Target, the multi-ubiquitin domain-containing protein from Hyphomicrobiales: MSRSSLPPVAALLDRGKTMAEKHESKLIINKKEYEWPQRVITGTEIKVLANSPADWVVNEIVPGPGGDPEISNDQKVDLDQQSEPKGIKRFTTRKATTSPGAA
Starting nanobody, numbered sequentially along the chain like the target: EVQLVESGGGVVQPGGSLRLSCAASGSIGSILVMAWYRQAPGKQRELVALILNNGLTTSADSVKGRFTISRVNAKDTVYLQMNSLRPEDTALYYCYMTFPRRGGSRSYWGQGTLVTVSS

Here is the predicted structure of the unmutated complex.
Amino acid sequence: MSRSSLPPVAALLDRGKTMAEKHESKLIINKKEYEWPQRVITGTEIKVLANSPADWVVNEIVPGPGGDPEISNDQKVDLDQQSEPKGIKRFTTRKATTSPGAA
Amino acid sequence: EVQLVESGGGVVQPGGSLRLSCAASGSIGSILVMAWYRQAPGKQRELVALILNNGLTTSADSVKGRFTISRVNAKDTVYLQMNSLRPEDTALYYCYMTFPRRGGSRSYWGQGTLVTVSS
């Protein structure tokens, strides 16, 4: 006989409200899904997760027309799924291009 | 199946020290991220510290200068050295590890080890 009237653990975790409560994030790098223990990730950290060389370039894949912005090594990206672009953030890592540069 | 086993929790007076350890059973490859989380009574779980496979570390501001995360590269083991403990550090401490796999990574959680800092 069950006597539990408490909400499930998942619901409790969902309801917590502190800056610290959003420490588990997901992101997609090169079409593979990763988990990250903070809300924020840097370009360097993306490359470490993807096992990409440090001198490679990170881009965030964004919807709509225009190019995908480059994420610099020390640039912080908010992985909260409600931040823009909404949903799980997507990235690529690739060898740096030599030319032509964007204007 | 990978399982994480924490140890080192206990009761300590304010200003004391504890060292937590976490070992992965059934090691299955290189670990990408190792971390410690904690959950105090009535509060949400929070990241305490993390260490990447390249040695890069990050700590929560509330523990910076007091807690040090480290790992042993030859073993699937992460440590948290906790110095200058305060009553507000009282919490259940969880080990977290991610491993590479096809399709990205896979994460695992320990069952937690209790740290009580008596006033």

Every structure, contact and gain or loss described here is a computed estimate, not a laboratory measurement.

## Trial 1: L52→H

The first replacement, L52→H, falls in CDR2 and is predicted to weaken binding. In the starting design, L52 packs against W36 and V48 of the target, a largely hydrophobic pairing. The histidine can't be placed with confidence, so its own contacts can't be read. A likely reason for the loss is that a more polar ring suits those two neighbours less well than leucine does. L52 stays.

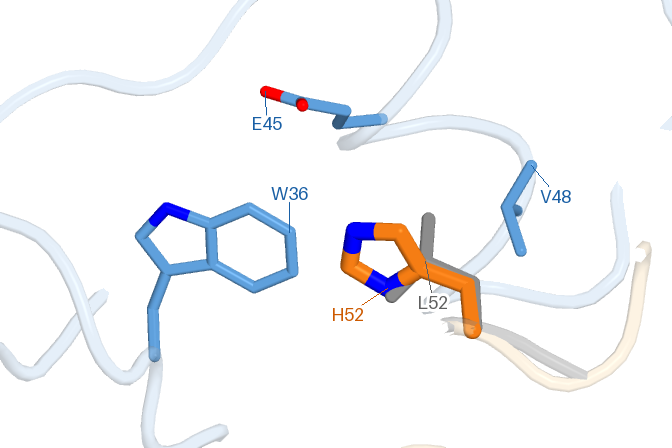
Close-up of L52→H, the variant laid onto the earlier design's pose, with the old side chain in gray, the new one in orange and target residues W36, E45 and V48 in blue. In every panel, a dashed line is a polar contact in that particular model; some don't hold up in repeat predictions, and the text doesn't count them.

## Trial 2: Y96→R + G103→Q

Both replacements are in CDR3, and together they give a better predicted binder, which becomes the working design. Y96 packs on target P37. R96 turns instead to E24 and E35, packing on the first and forming salt bridges with both. Q103 keeps the backbone-to-backbone hydrogen bond that G103 made with target E33. The pose also shifts. Opposite charges at position 96 probably help, but the pair was tested together, so the credit can't be assigned to either one.

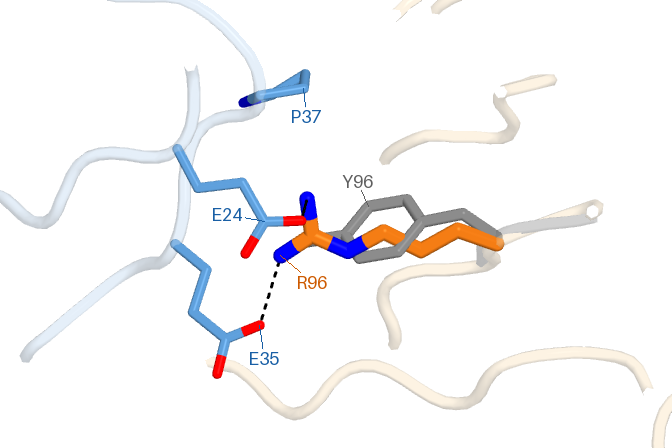
Close-up of Y96→R, the old binder laid onto the new pose, with target residues E24, E35 and P37.

## Trial 3: G104→R

G104→R, also in CDR3, is predicted to be highly damaging. The glycine makes only slight contact with K32, E33 and Y34 of the target. The arginine packs on E33 and forms a salt bridge with it, while the neighbouring binder residue R101 gains a backbone hydrogen bond to K32. These added contacts don't explain the large drop. The pose moves as well, and the cost may lie in fitting a long side chain where there was none. The working design keeps G104.

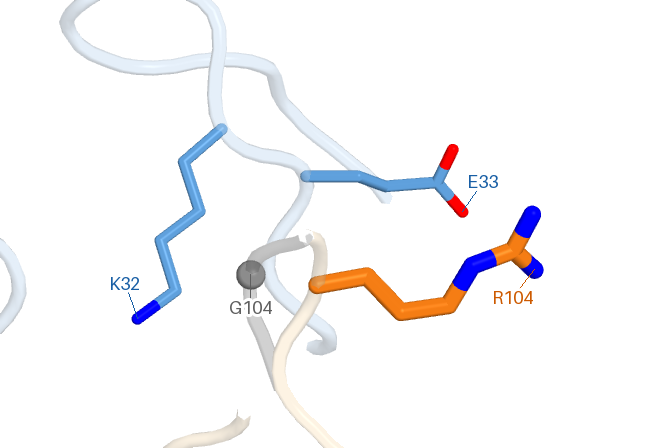
Close-up of G104→R, the old binder laid onto the new pose, with target residues K32 and E33.

## Trial 4: L50→E + S107→E

This pair, one replacement in CDR2 and one in CDR3, falls far behind in the prediction. L50 packs on target P37 and Q38, and S107 hydrogen-bonds to target E35 through both its backbone and its side chain. Neither glutamate can be placed confidently. Putting a negative charge at 107, close to the negative E35, is a plausible source of trouble, and so is swapping a hydrophobic residue for a charged one at 50. The trial can't separate them, and neither is kept.

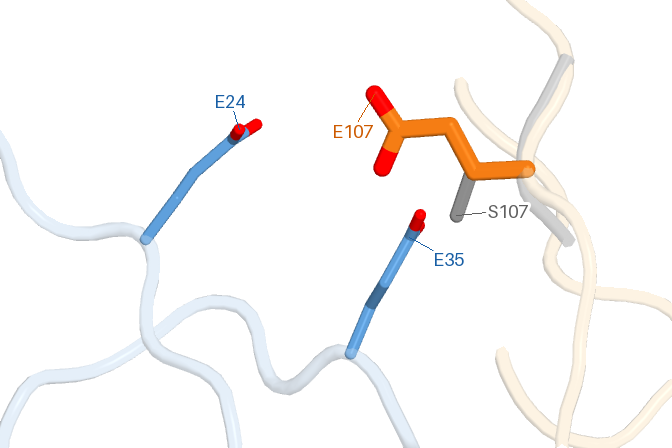
Close-up of S107→E, the variant laid onto the earlier design's pose, with target residues E24 and E35.

## Trial 5: G104→S + S107→N

With these two CDR3 replacements, the design ranks lower than the working design. S104 touches target K32 and Y34 only lightly, much as the glycine did. N107 is left with marginal contact to E35, and both hydrogen bonds made by S107 are gone. As the pose shifts, V33 comes away from W36, L50 from Q38, and the S105 side chain loses its hydrogen bond to the backbone of E35. The lost polar contacts around E35 probably matter, though the share of each replacement is unknown. Both are dropped.

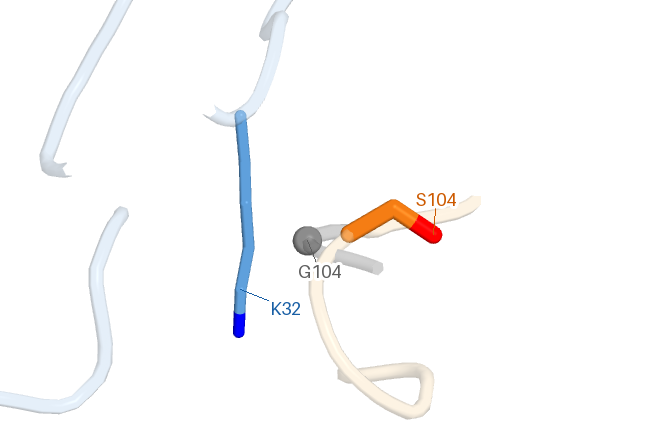
Close-up of G104→S, the old binder laid onto the new pose, with target residue K32.

## Trial 6: S107→R

On its own, S107→R is predicted to weaken binding severely. R107 packs on target E35 and pairs with it in a salt bridge, but the two hydrogen bonds from the serine disappear. The pose shifts, and V33 no longer packs on W36. An opposite charge facing E35 therefore doesn't make up for the change, perhaps because the larger side chain can't take the place of a small, hydrogen-bonding one. S107 remains.

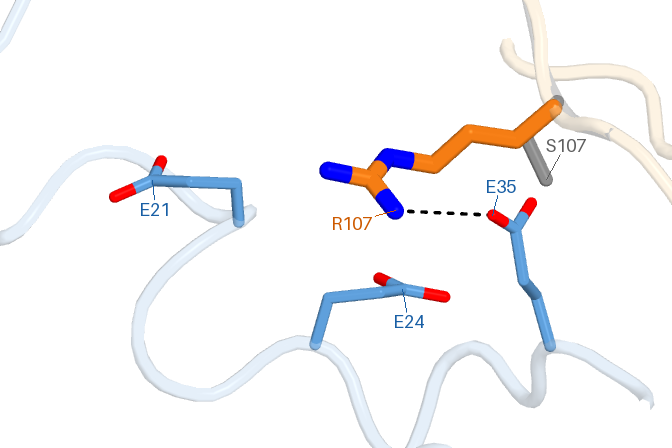
Close-up of S107→R, the old binder laid onto the new pose, with target residues E21, E24 and E35.

## Trial 7: L32→F + S107→A

L32→F in CDR1 and S107→A in CDR3 together make a much poorer predicted binder. L32 packs on target Y34, while S107 holds E35 through its two hydrogen bonds. Neither new side chain has a reliable position, so the contacts can't show what went wrong. Alanine has no hydroxyl and can't replace the serine's side-chain hydrogen bond, which may be part of the cost. The working design is unchanged.

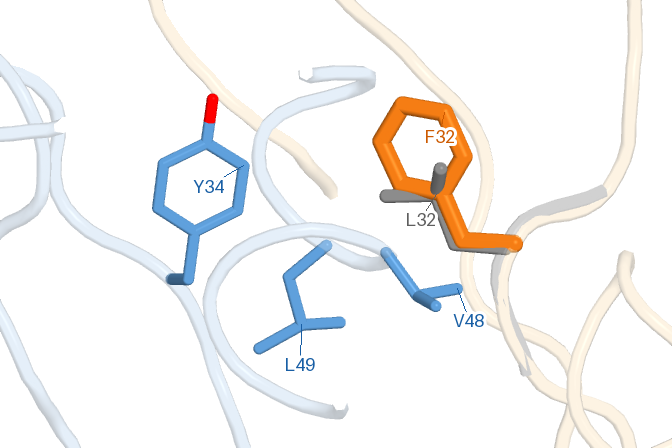
Close-up of L32→F, the variant laid onto the earlier design's pose, with target residues Y34, V48 and L49.

## Trial 8: L52→M

L52→M, back in CDR2, is predicted to be advantageous and is carried forward. The leucine packs on W36 and V48 of the target; the methionine keeps both and adds E45 and L49. After a shift in the pose, A35 also packs on P37. The likely reason is that methionine stays hydrophobic while its longer side chain reaches more of the surface.

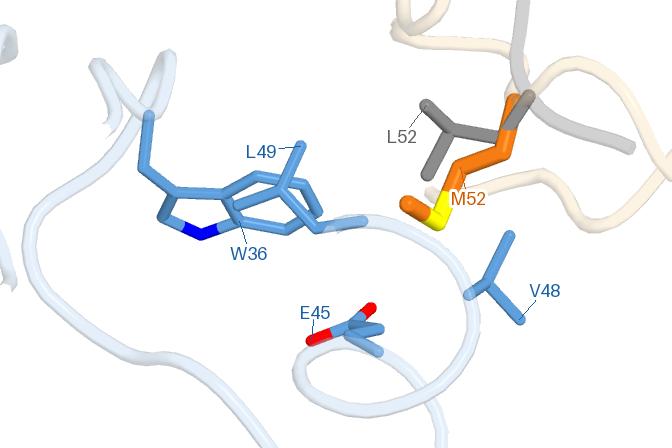
Close-up of L52→M, with target residues W36, E45, V48 and L49.

## Trial 9: G104→Y + R106→F

These CDR3 replacements send the design far down the ranking. Y104 packs on target E33, where the glycine made only light contact, and F106 touches E35 as faintly as R106 did. The pose shifts, and L32 loses its packing on L49. That one lost contact hardly accounts for so large a drop; added bulk at 104 may again be poorly accommodated. Neither replacement is kept.

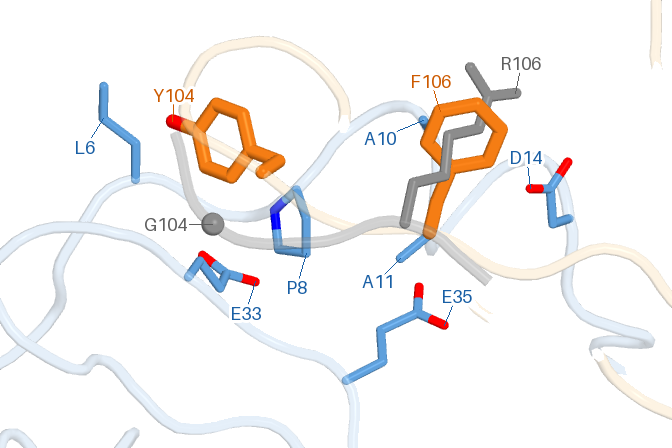
Close-up of G104→Y and R106→F, with target residues L6, P8, A10, A11, D14, E33 and E35.

## Trial 10: R102→K + S107→G

This CDR3 pair is predicted to be strongly damaging. K102 keeps the positive charge and the slight contact with target K32 that R102 had. G107 keeps the backbone hydrogen bond to E35 but, lacking a side chain, loses the other one. A35 also stops packing on P37. The missing serine hydroxyl is the clearest change, though R102→K can't be ruled out as a contributor. The working design stands.

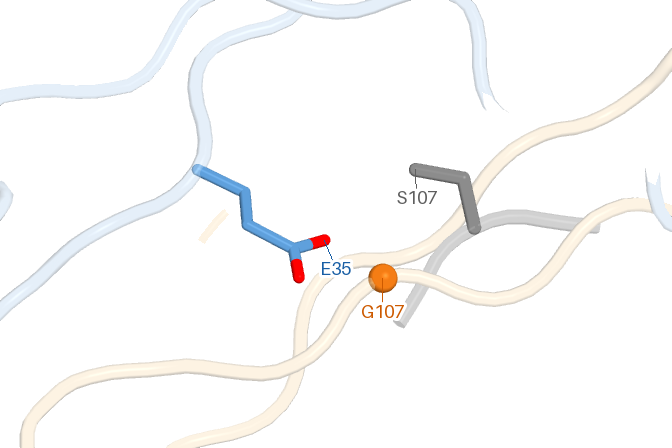
Close-up of S107→G, with target residue E35.

## Trial 11: M52→L + Q103→D

Restoring leucine at 52 and placing aspartate at 103 puts the design behind in the prediction. L52 packs on W36 and V48 but no longer on E45 or L49. D103 preserves the backbone-to-backbone hydrogen bond with E33. Elsewhere, L47 gains packing on P37, while A35 loses its packing there and the Y37 side chain its hydrogen bond to that residue's backbone. The shorter reach of leucine fits the result, as would a negative charge at 103 near E33. M52 and Q103 stay.

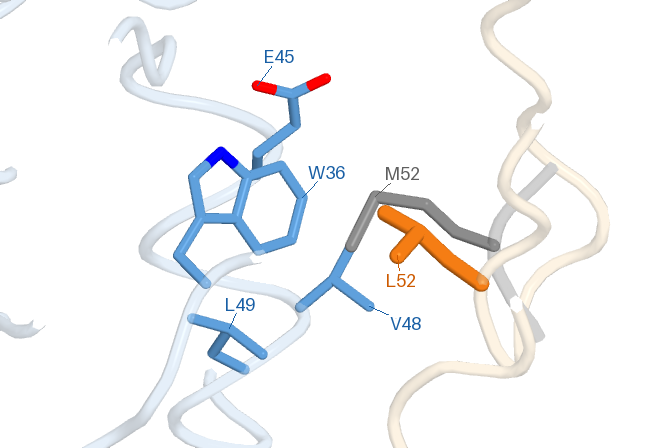
Close-up of M52→L, with target residues W36, E45, V48 and L49.

## Trial 12: M52→L + R96→Y

Here leucine returns at 52 and tyrosine at 96, and the result is a far poorer predicted binder. L52 loses L49 but still packs on W36, E45 and V48. Y96 packs on E24 and P37, without the salt bridges that R96 makes with E24 and E35. The pose shifts and A35 leaves P37. Losing the charge pairing probably adds to the cost of losing methionine, although the two were changed together. Neither is adopted.

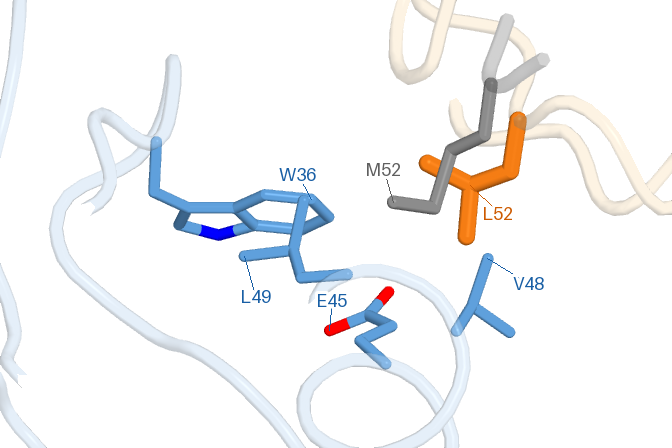
Close-up of M52→L, with target residues W36, E45, V48 and L49.

## Trial 13: M52→L + T98→S

Leucine at 52 with T98→S in CDR3 is predicted to weaken binding greatly. L52 again gives up E45 and L49. S98 grazes E35 just as T98 did. The pose shifts: L32 loses Y34 and L49, and A35 loses P37, while L47 gains P37 and L92 gains L12. Less hydrophobic packing around CDR1 and CDR2 may explain part of the drop; the local contacts of residue 98 don't. The working design is retained.

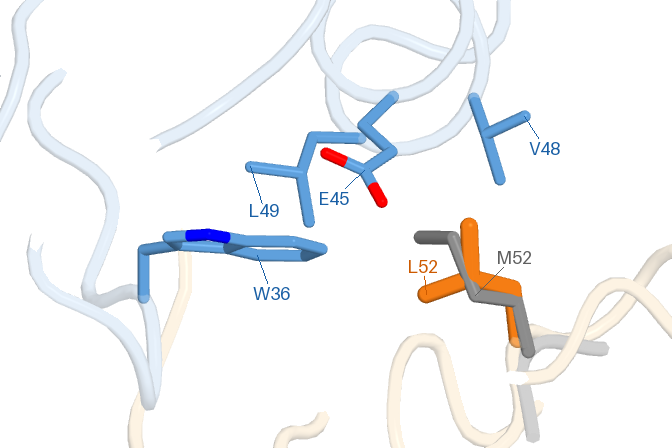
Close-up of M52→L, with target residues W36, E45, V48 and L49.

## Trial 14: T58→H + T98→N

T58→H in CDR2, joined to T98→N in CDR3, ranks much lower. T58 hydrogen-bonds to target E45; H58 loses that bond and only brushes Q38. N98 keeps the faint contact with E35. In the shifted pose R96 gains packing on P37, but A35 loses it. The lost hydrogen bond is a reasonable suspect, with the effect of residue 98 unresolved. Both threonines stay.

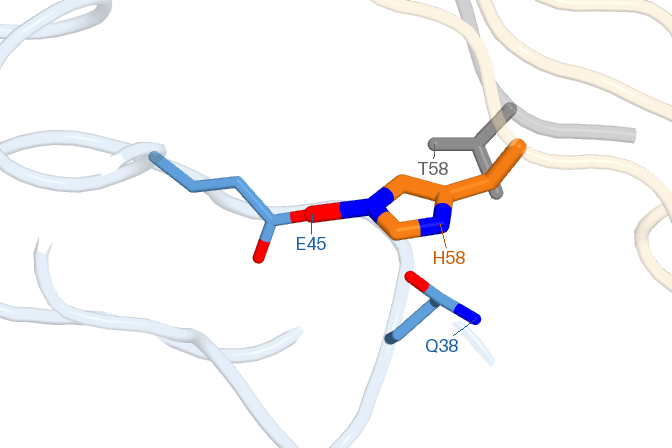
Close-up of T58→H, with target residues Q38 and E45.

## Trial 15: L50→F + N53→H

These two CDR2 replacements come out ahead in the prediction, and both enter the working design. F50 packs on the same target residues as L50: W36, P37 and Q38. H53 goes from slight contact with V48 to packing on it, and its side chain hydrogen-bonds to that residue's backbone. The pose shifts, costing V33 its packing on W36 and A35 its packing on P37. An aromatic ring at 50 and the new contacts at 53 may both help, but their shares are unknown.

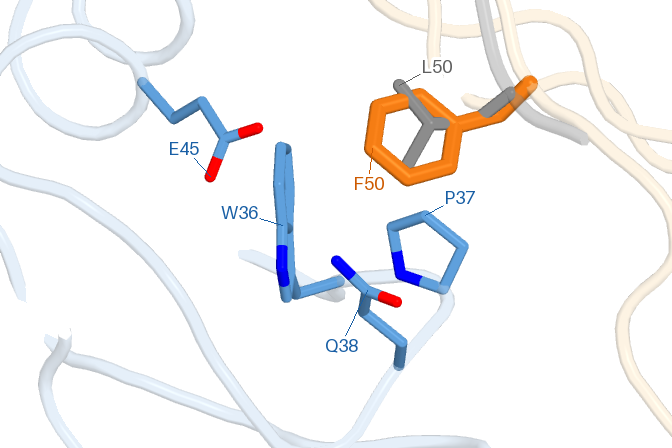
Close-up of L50→F, with target residues W36, P37, Q38 and E45.

## Trial 16: F50→V + G104→N

With valine at 50 and asparagine at 104, the design is predicted to bind less well. V50 packs only on P37, having lost W36 and Q38, while N104 packs on E33. In the shifted pose V33 regains W36, A35 regains P37, and R101 gains a backbone hydrogen bond to K32. Against that, L32 loses L49 and W109 loses E24. Valine's smaller surface probably contributes. The working design keeps F50 and G104.

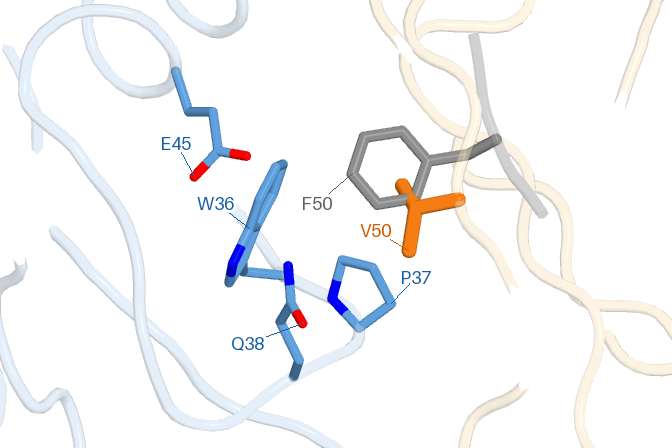
Close-up of F50→V, with target residues W36, P37, Q38 and E45.

## The final design

The best design is the one reached in trial 15, carrying Y96→R, G103→Q, L52→M, L50→F and N53→H. It ranks far above the starting nanobody in the prediction: EVQLVESGGGVVQPGGSLRLSCAASGSIGSILVMAWYRQAPGKQRELVAFIMHNGLTTSADSVKGRFTISRVNAKDTVYLQMNSLRPEDTALYYCRMTFPRRQGSRSYWGQGTLVTVSS

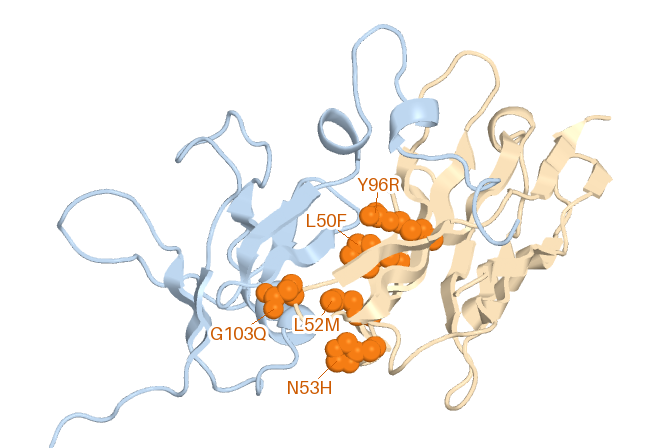
The whole final complex, with the target in pale blue, the binder in pale orange and the side chains that differ from the start as orange spheres.

## What this target wants from a binder

The predictions favor a broad hydrophobic surface from CDR2 against target W36, P37, V48 and L49. Position 52 wants a long, flexible, hydrophobic side chain: methionine ranks above leucine, and histidine below it. Position 50 seems to want a large aromatic one, since phenylalanine appears in a gain and glutamate and valine in losses, though always with a partner. Histidine at 53 is promising on the same terms.

CDR3 handles the polar side of the site. Arginine at 96 suits the acidic pair E24 and E35, a reading supported by two trials but never isolated. Position 107 favors serine, which is small and hydrogen-bonds to E35. Arginine fails there alone, and glutamate, asparagine, alanine and glycine all sit in losing pairs. Position 104 favors glycine: arginine alone is costly, and serine, tyrosine and asparagine appear only in designs that rank lower.

It also seems prudent to keep L32, T58 and T98, although each was only changed alongside another residue. The broader caution is that a new salt bridge is not enough by itself. Arginine at 104 and at 107 each gains one with a target glutamate, and each is still predicted to bind much less well.